The starting design was a 74-residue minibinder directed against an SCP domain-containing protein from Rotaria.

Target sequence: MEHSKSGYGENLYMMSSSVPLTGTHGRDATQSWYDEIKDYNYNKPGFKKGIGHFTQVVWNGSTHLGVGIAFGNHGCNAFVVANYSPPGNYQGQFHENVLQPSH

Starting binder sequence: MIEEPKTLRELIEYMRRKYGDKYAGFGRPRKGRRFVVYVIEPPEDEEERRRLQRAKVEIAKKALELIERELRAQ

Co-folded model of the target and the binder:
Amino acid sequence: MEHSKSGYGENLYMMSSSVPLTGTHGRDATQSWYDEIKDYNYNKPGFKKGIGHFTQVVWNGSTHLGVGIAFGNHGCNAFVVANYSPPGNYQGQFHENVLQPSH
Amino acid sequence: MIEEPKTLRELIEYMRRKYGDKYAGFGRPRKGRRFVVYVIEPPEDEEERRRLQRAKVEIAKKALELIERELRAQ
Repeated sequence: MEHSKSGYGENLYMMSSSVPLTGTHGRDATQSWYDEIKDYNYNKPGFKKGIGHFTQVVWNGSTHLGVGIAFGNHGCNAFVVANYSPPGNYQGQFHENVLQPSH
Repeated sequence: MIEEPKTLRELIEYMRRKYGDKYAGFGRPRKGRRFVVYVIEPPEDEEERRRLQRAKVEIAKKALELIERELRAQ
């Protein structure tokens, strides 16, 4: 779980290139966070290194989402942030807040 | 994707139609800064909660896509 400075859950993503960036960095960032689902064990709910972005993205108890993207270094750096309130990823609360998808 | 929203206002209206009074969000980008999109409190029904999890992913993706598009527009 990433430590929140202001009581928000926070997912960060950065991309850097030697040339100006193109593409959909916000979409890519969100997909990168969600892709940690492949390592999440629904039979052992709880914090584990490498899954905290996914669990925050889907955290049921987080009722507010703030997102943003900024470009720097003449378009060669992209920074993406998502903030969640109330923050997620509290040990003991994963079972009810991170549900296995139906399919 | 049904009707592709082209602005954050359109995304909020789409979410309101889909989730009804369970969605109480708004927000708009300002010069690449963060904005707030409210996702309503989790429903009591477990299947609805599962759908909300997926919706949160799609909301984040679409909101960031719209912000990025607006930052690049002139």

Structures and outcomes here were all computed, not measured, with each change in binding reflecting how a model judged the variant's predicted interface.

The binder sat on the target mainly through its second helix. Near one end, binder Glu47, Arg50 and Gln53 hydrogen-bonded to the target loop running from Leu99 to Ser102, and binder Lys56 to the backbone of target Trp59, Asn60 and Ser62. Further along, binder Leu64, Ile67 and Leu71 covered a largely nonpolar patch including target Val67, Ile69 and Phe71, while binder Glu68 hydrogen-bonded to the backbone of target His25 and Gly26. Phe35, on the binder's first strand, also rested on target Val67. This design was the first lead.

## Variant 1: F35L+A60P

With F35L+A60P, the variant was predicted to be a far poorer binder than the current lead. Binder Phe35 had rested on target Val67, and Ala60 had grazed target Thr30 and Leu65. The variant could not be placed reliably. Proline lacks the amide hydrogen a helix needs, making it the natural suspect, though the strand substitution may have contributed.

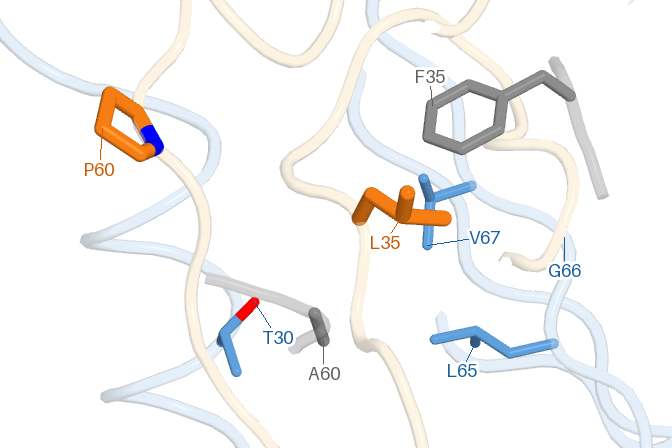
F35L+A60P laid onto the earlier pose near target Thr30, Leu65 and Val67, with old side chains gray, new ones orange and target residues blue. Each close-up shows one of several predicted models, with close polar atoms joined by dashes; the text counts only contacts that most of the models share.

## Variant 2: M1Y+P42V

The predicted effect of M1Y+P42V was weaker binding. Binder position 1 made no lasting target contact with either residue. Val42 kept the proline's contact with target Asn60 and added Gly61, but binder Lys56 lost its hydrogen bond to Asn60. Proline's rigidity may have helped organize this loop.

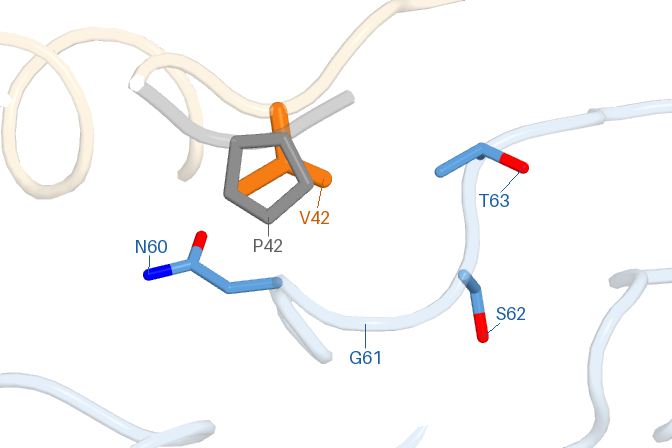
P42V beside target Asn60 and Gly61.

## Variant 3: Y38E+L64Y

According to the structural model, Y38E+L64Y decreased binding. Binder strand position 38 stayed at the fringe of the interface. Tyr64 kept the leucine's contacts and hydrogen-bonded to the backbone of target Val81, but binder Lys56, Val57 and Glu68 each lost an interaction. The larger ring may have nudged the helix out of place.

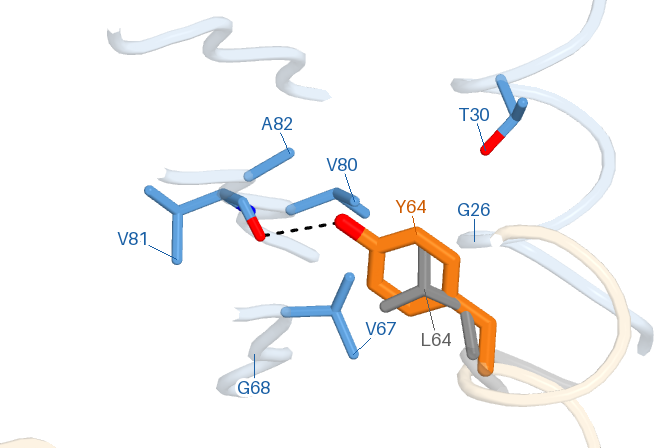
L64Y among target Gly26, Val67, Val80 and Val81.

## Variant 4: Q53M+I67M

Q53M+I67M was expected to make a poorer binder than the current lead. Methionine cannot reproduce the glutamine's hydrogen bond to the backbone of target Leu99, and contact with target Val98 went too. Further along the helix, binder Met67 still touched target Val67 but no longer Ile69. Either loss could have mattered.

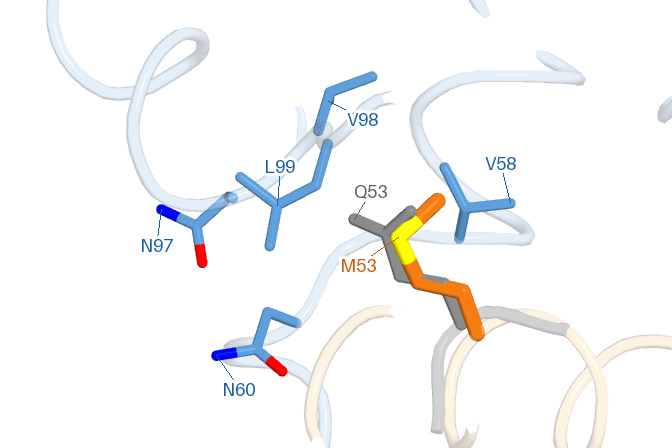
Q53M near target Val58, Val98 and Leu99.

## Variant 5: R50H+A63G

The expected effect of R50H+A63G was weaker binding. Binder His50 preserved the arginine's contact with target Leu99 and its hydrogen bond to the Gln100 backbone. Gly63 gave up the alanine's light touch on target Val67, and binder Ile67 lost that partner too. Glycine tends to loosen helices, a plausible cause here.

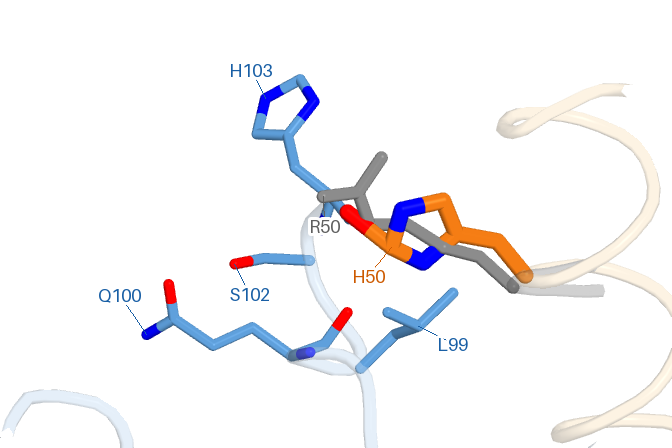
R50H beside target Leu99 and Gln100.

## Variant 6: Q53L+I59M

In the model, Q53L+I59M decreased binding sharply, leaving no trustworthy placement. Binder Ile59 had only brushed target Leu65, whereas Gln53 had hydrogen-bonded to the Leu99 backbone. Leucine, like methionine earlier, removed that polar group, suggesting that hydrophobic contact alone was insufficient at position 53.

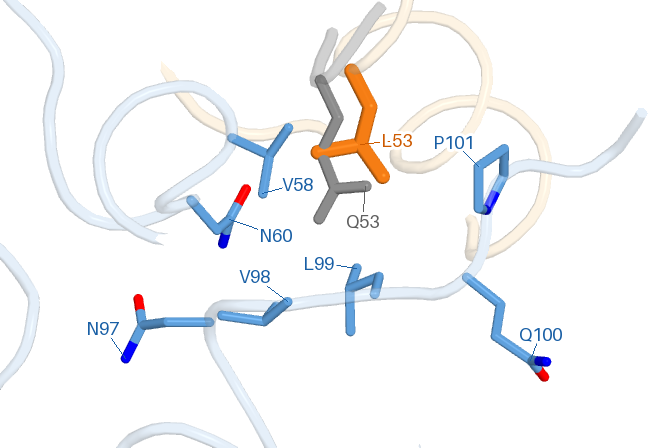
Q53L near target Val58, Val98 and Leu99.

## Variant 7: E47L+K56W

The E47L+K56W variant was modelled as a much poorer binder than the current lead, and its position on the target was uncertain. Binder Glu47 had hydrogen-bonded to target Ser102, and Lys56 to the backbone of the loop around target Asn60. Leucine has no polar group to offer, and a bulky indole is a poor stand-in for lysine's small, charged tip.

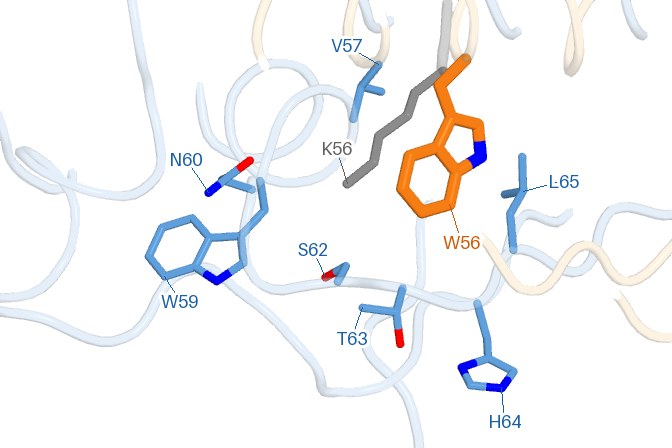
K56W near target Trp59, Asn60 and Ser62.

## Variant 8: R50T+K56L

The computed effect of R50T+K56L was far weaker binding, again without a dependable pose. Threonine was probably too short to reach from binder position 50 to the target Gln100 backbone. Leucine at 56 could donate no side-chain hydrogen bonds, so even a modestly sized replacement would leave the target loop without its partner.

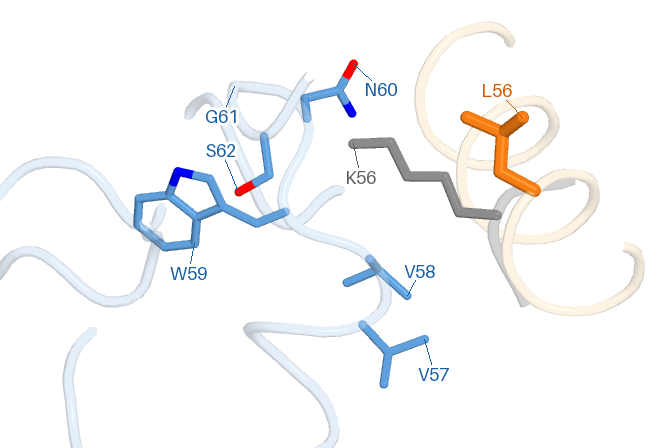
K56L laid onto the earlier pose near target Trp59, Asn60 and Ser62.

## Variant 9: K56Y+E68Y

According to the model, K56Y+E68Y greatly decreased binding, and no convincing arrangement emerged. Besides removing the binder's lysine, it removed Glu68, whose carboxylate had engaged the backbone of target His25 and Gly26. Backbone amides at the start of a helix suit a negative charge, which tyrosine lacks. The two losses could not be separated.

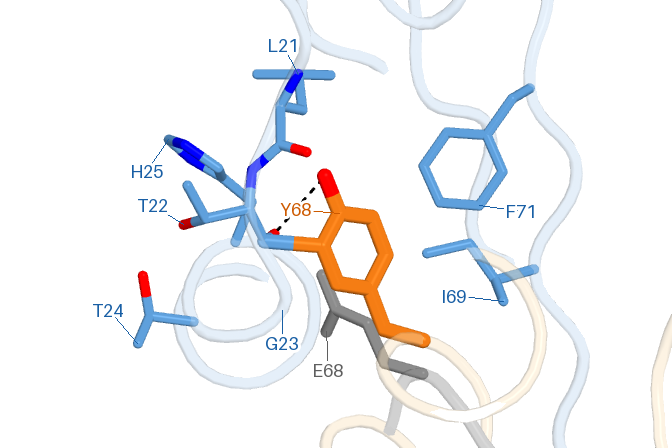
E68Y near target Thr24, His25, Ile69 and Phe71.

## Variant 10: Y38F+R50P

Y38F+R50P was predicted to give a poorer binder than the current lead. Binder Phe38 formed a backbone hydrogen bond with target Leu65, where the tyrosine had been peripheral. Pro50 touched target Leu99, Pro101 and Ser102 but lost the hydrogen bond to Gln100. That loss, or proline's strain on the helix, may have outweighed the gain along the strand.

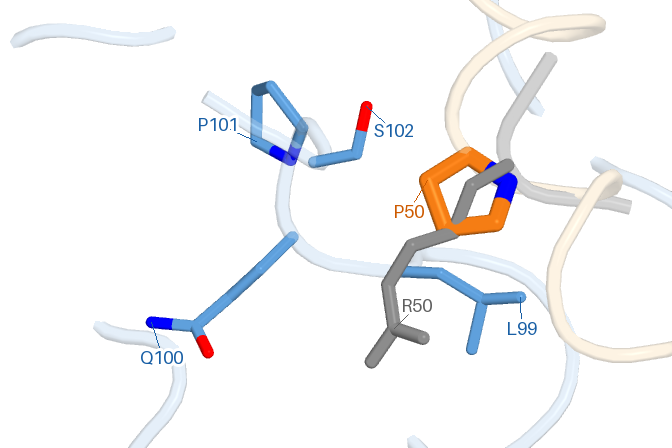
R50P beside target Leu99, Gln100, Pro101 and Ser102.

## Variant 11: R34I+A60L

The predicted effect of R34I+A60L was stronger binding. Binder Ile34 settled against target Val67, which the loop's arginine had only skimmed. Leu60 reached target Thr30, Trp33, Val57 and Leu65, apparently filling a hydrophobic pocket that alanine had left mostly empty. Binder Lys61 lost its hydrogen bond to target Gln31 but also its contact with like-charged Arg27. Either substitution could have supplied the gain, and both were carried forward in the new lead.

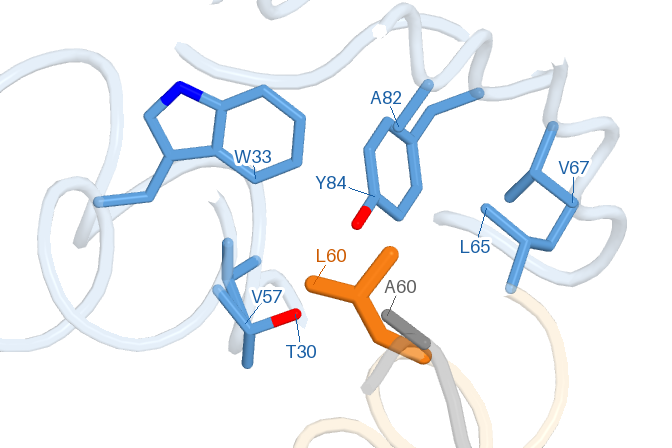
A60L among target Thr30, Trp33, Val57 and Leu65.

## Variant 12: K56F+I59A

In the structural model, K56F+I59A decreased binding steeply. Binder Phe56 merely grazed target Val57, with the lysine's hydrogen bonds gone, and Ala59 lost the isoleucine's slight contact with target Leu65. Binder Gln53 left target Leu99 for other partners, and Leu60 withdrew from target Trp33 and Val57. This suggested that Lys56 helped hold the helix in place.

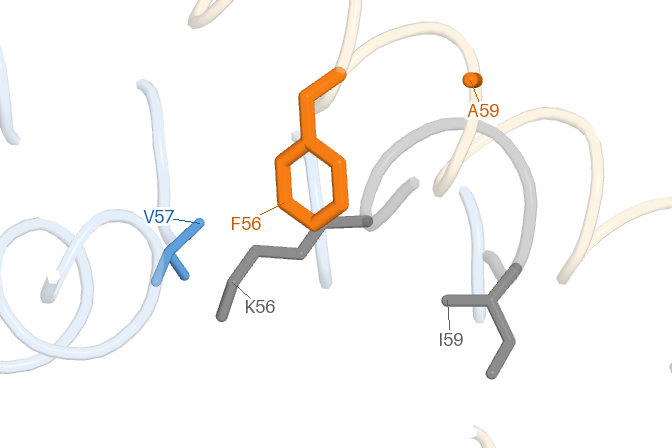
K56F+I59A near target Val57, with the old binder laid onto the new pose.

## Variant 13: P5L+V36A

With P5L+V36A, the variant was expected to be a better binder than the current lead. Binder loop position 5 had no persistent target contact before or after, and Ala36, on the strand, brushed target Leu65 and Gly66 just as valine had. The contacts did not explain the gain. Both substitutions were kept, and this became the current lead.

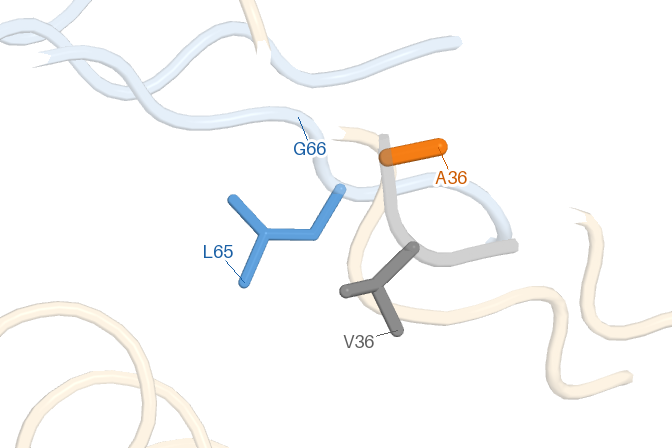
V36A beside target Leu65 and Gly66.

## Variant 14: G32A+L64M

The predicted effect of G32A+L64M was much weaker binding. Binder Ala32 lost the glycine's faint contact with target Ile69 and Ala70, while Met64 kept the leucine's partners and added target Trp33. The contacts offered little explanation for so large a drop. Perhaps the loop needed glycine's flexibility, or leucine's shape fitted better.

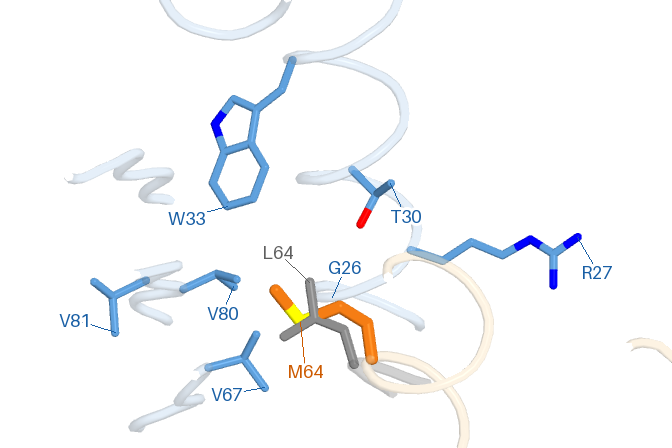
L64M among target Gly26, Trp33, Val67 and Val80.

## Variant 15: A36R+L60F

According to the model, A36R+L60F decreased binding substantially, and the binder shifted. Binder Arg36 made a backbone hydrogen bond with target Val67, but Ile34 lost its hold on target Gly66 and Val67, and binder Val37 left target Leu65. Phe60 no longer touched target Trp33. Extra bulk at either substituted position may have displaced the binder.

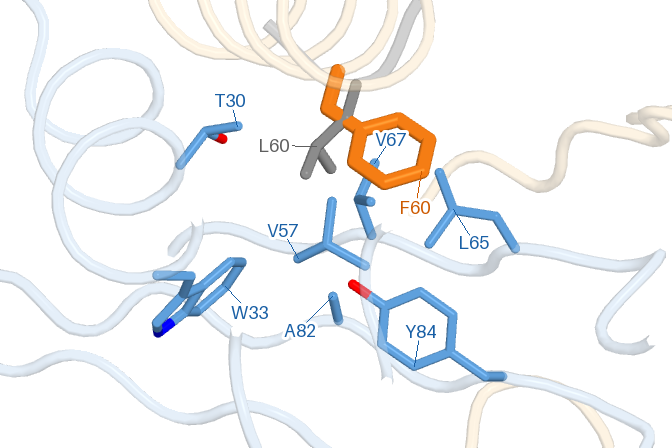
L60F among target Thr30, Trp33, Val57 and Leu65.

## Variant 16: L60M+R72S

L60M+R72S was predicted to produce a far poorer binder than the current lead. Binder Met60 kept the leucine's other partners but missed target Val57, and Ser72 lost the arginine's marginal contact with target Gly23, His25 and Phe71. Binder Lys56 also lost its hydrogen bond to target Asn60. Like phenylalanine, methionine seemed to fit the pocket less completely than leucine, though R72S may have shared the blame.

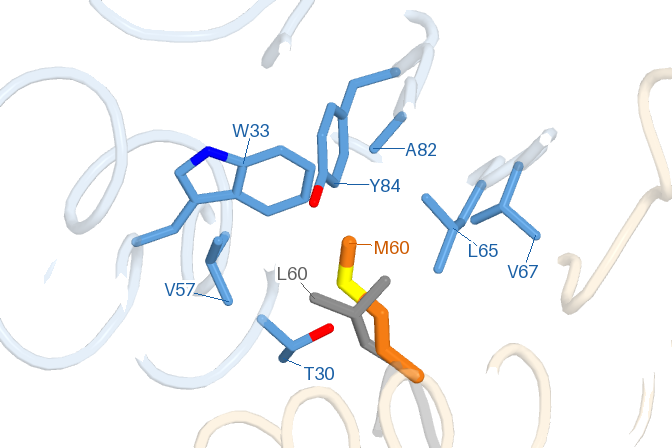
L60M among target Thr30, Trp33, Val57 and Leu65.

## The best design

The best design was variant 13, carrying P5L+R34I+V36A+A60L, and it was predicted to bind far better than the start.

Final binder sequence: MIEELKTLRELIEYMRRKYGDKYAGFGRPRKGRIFAVYVIEPPEDEEERRRLQRAKVEILKKALELIERELRAQ

Its interface was modelled with confidence. The helix kept its polar anchors, and the binder's strand paired with the target's, making backbone hydrogen bonds from binder Phe35 to target Val67, Val37 and Tyr38 to Leu65, and Ile40 to Thr63.

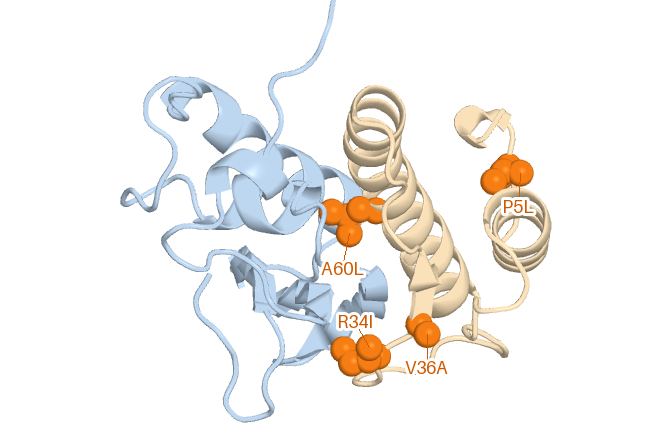
The whole final complex, with the target pale blue, the binder pale orange and side chains that differ from the start as orange spheres.

## What this target wants

Because substitutions came in pairs, each preference is an inference. The predictions favor a hydrophobic center, with leucine at binder position 60 in the pocket by target Trp33, leucine at 64 over target Val67 and Val80, and isoleucine at 34 against target Val67. Alongside, they favor a strand paired with target Thr63 to Val67, tentatively with a small residue at binder position 36.

Around that center, they favor side chains that hydrogen-bond to exposed target backbone. The evidence is strongest for binder Lys56, followed by Gln53, with Arg50 and Glu68 also worth keeping. They disfavor hydrophobic or aromatic replacements for these anchors, proline or glycine within the helix, and aromatic rings or methionine in place of the central leucines, even when a replacement adds a contact.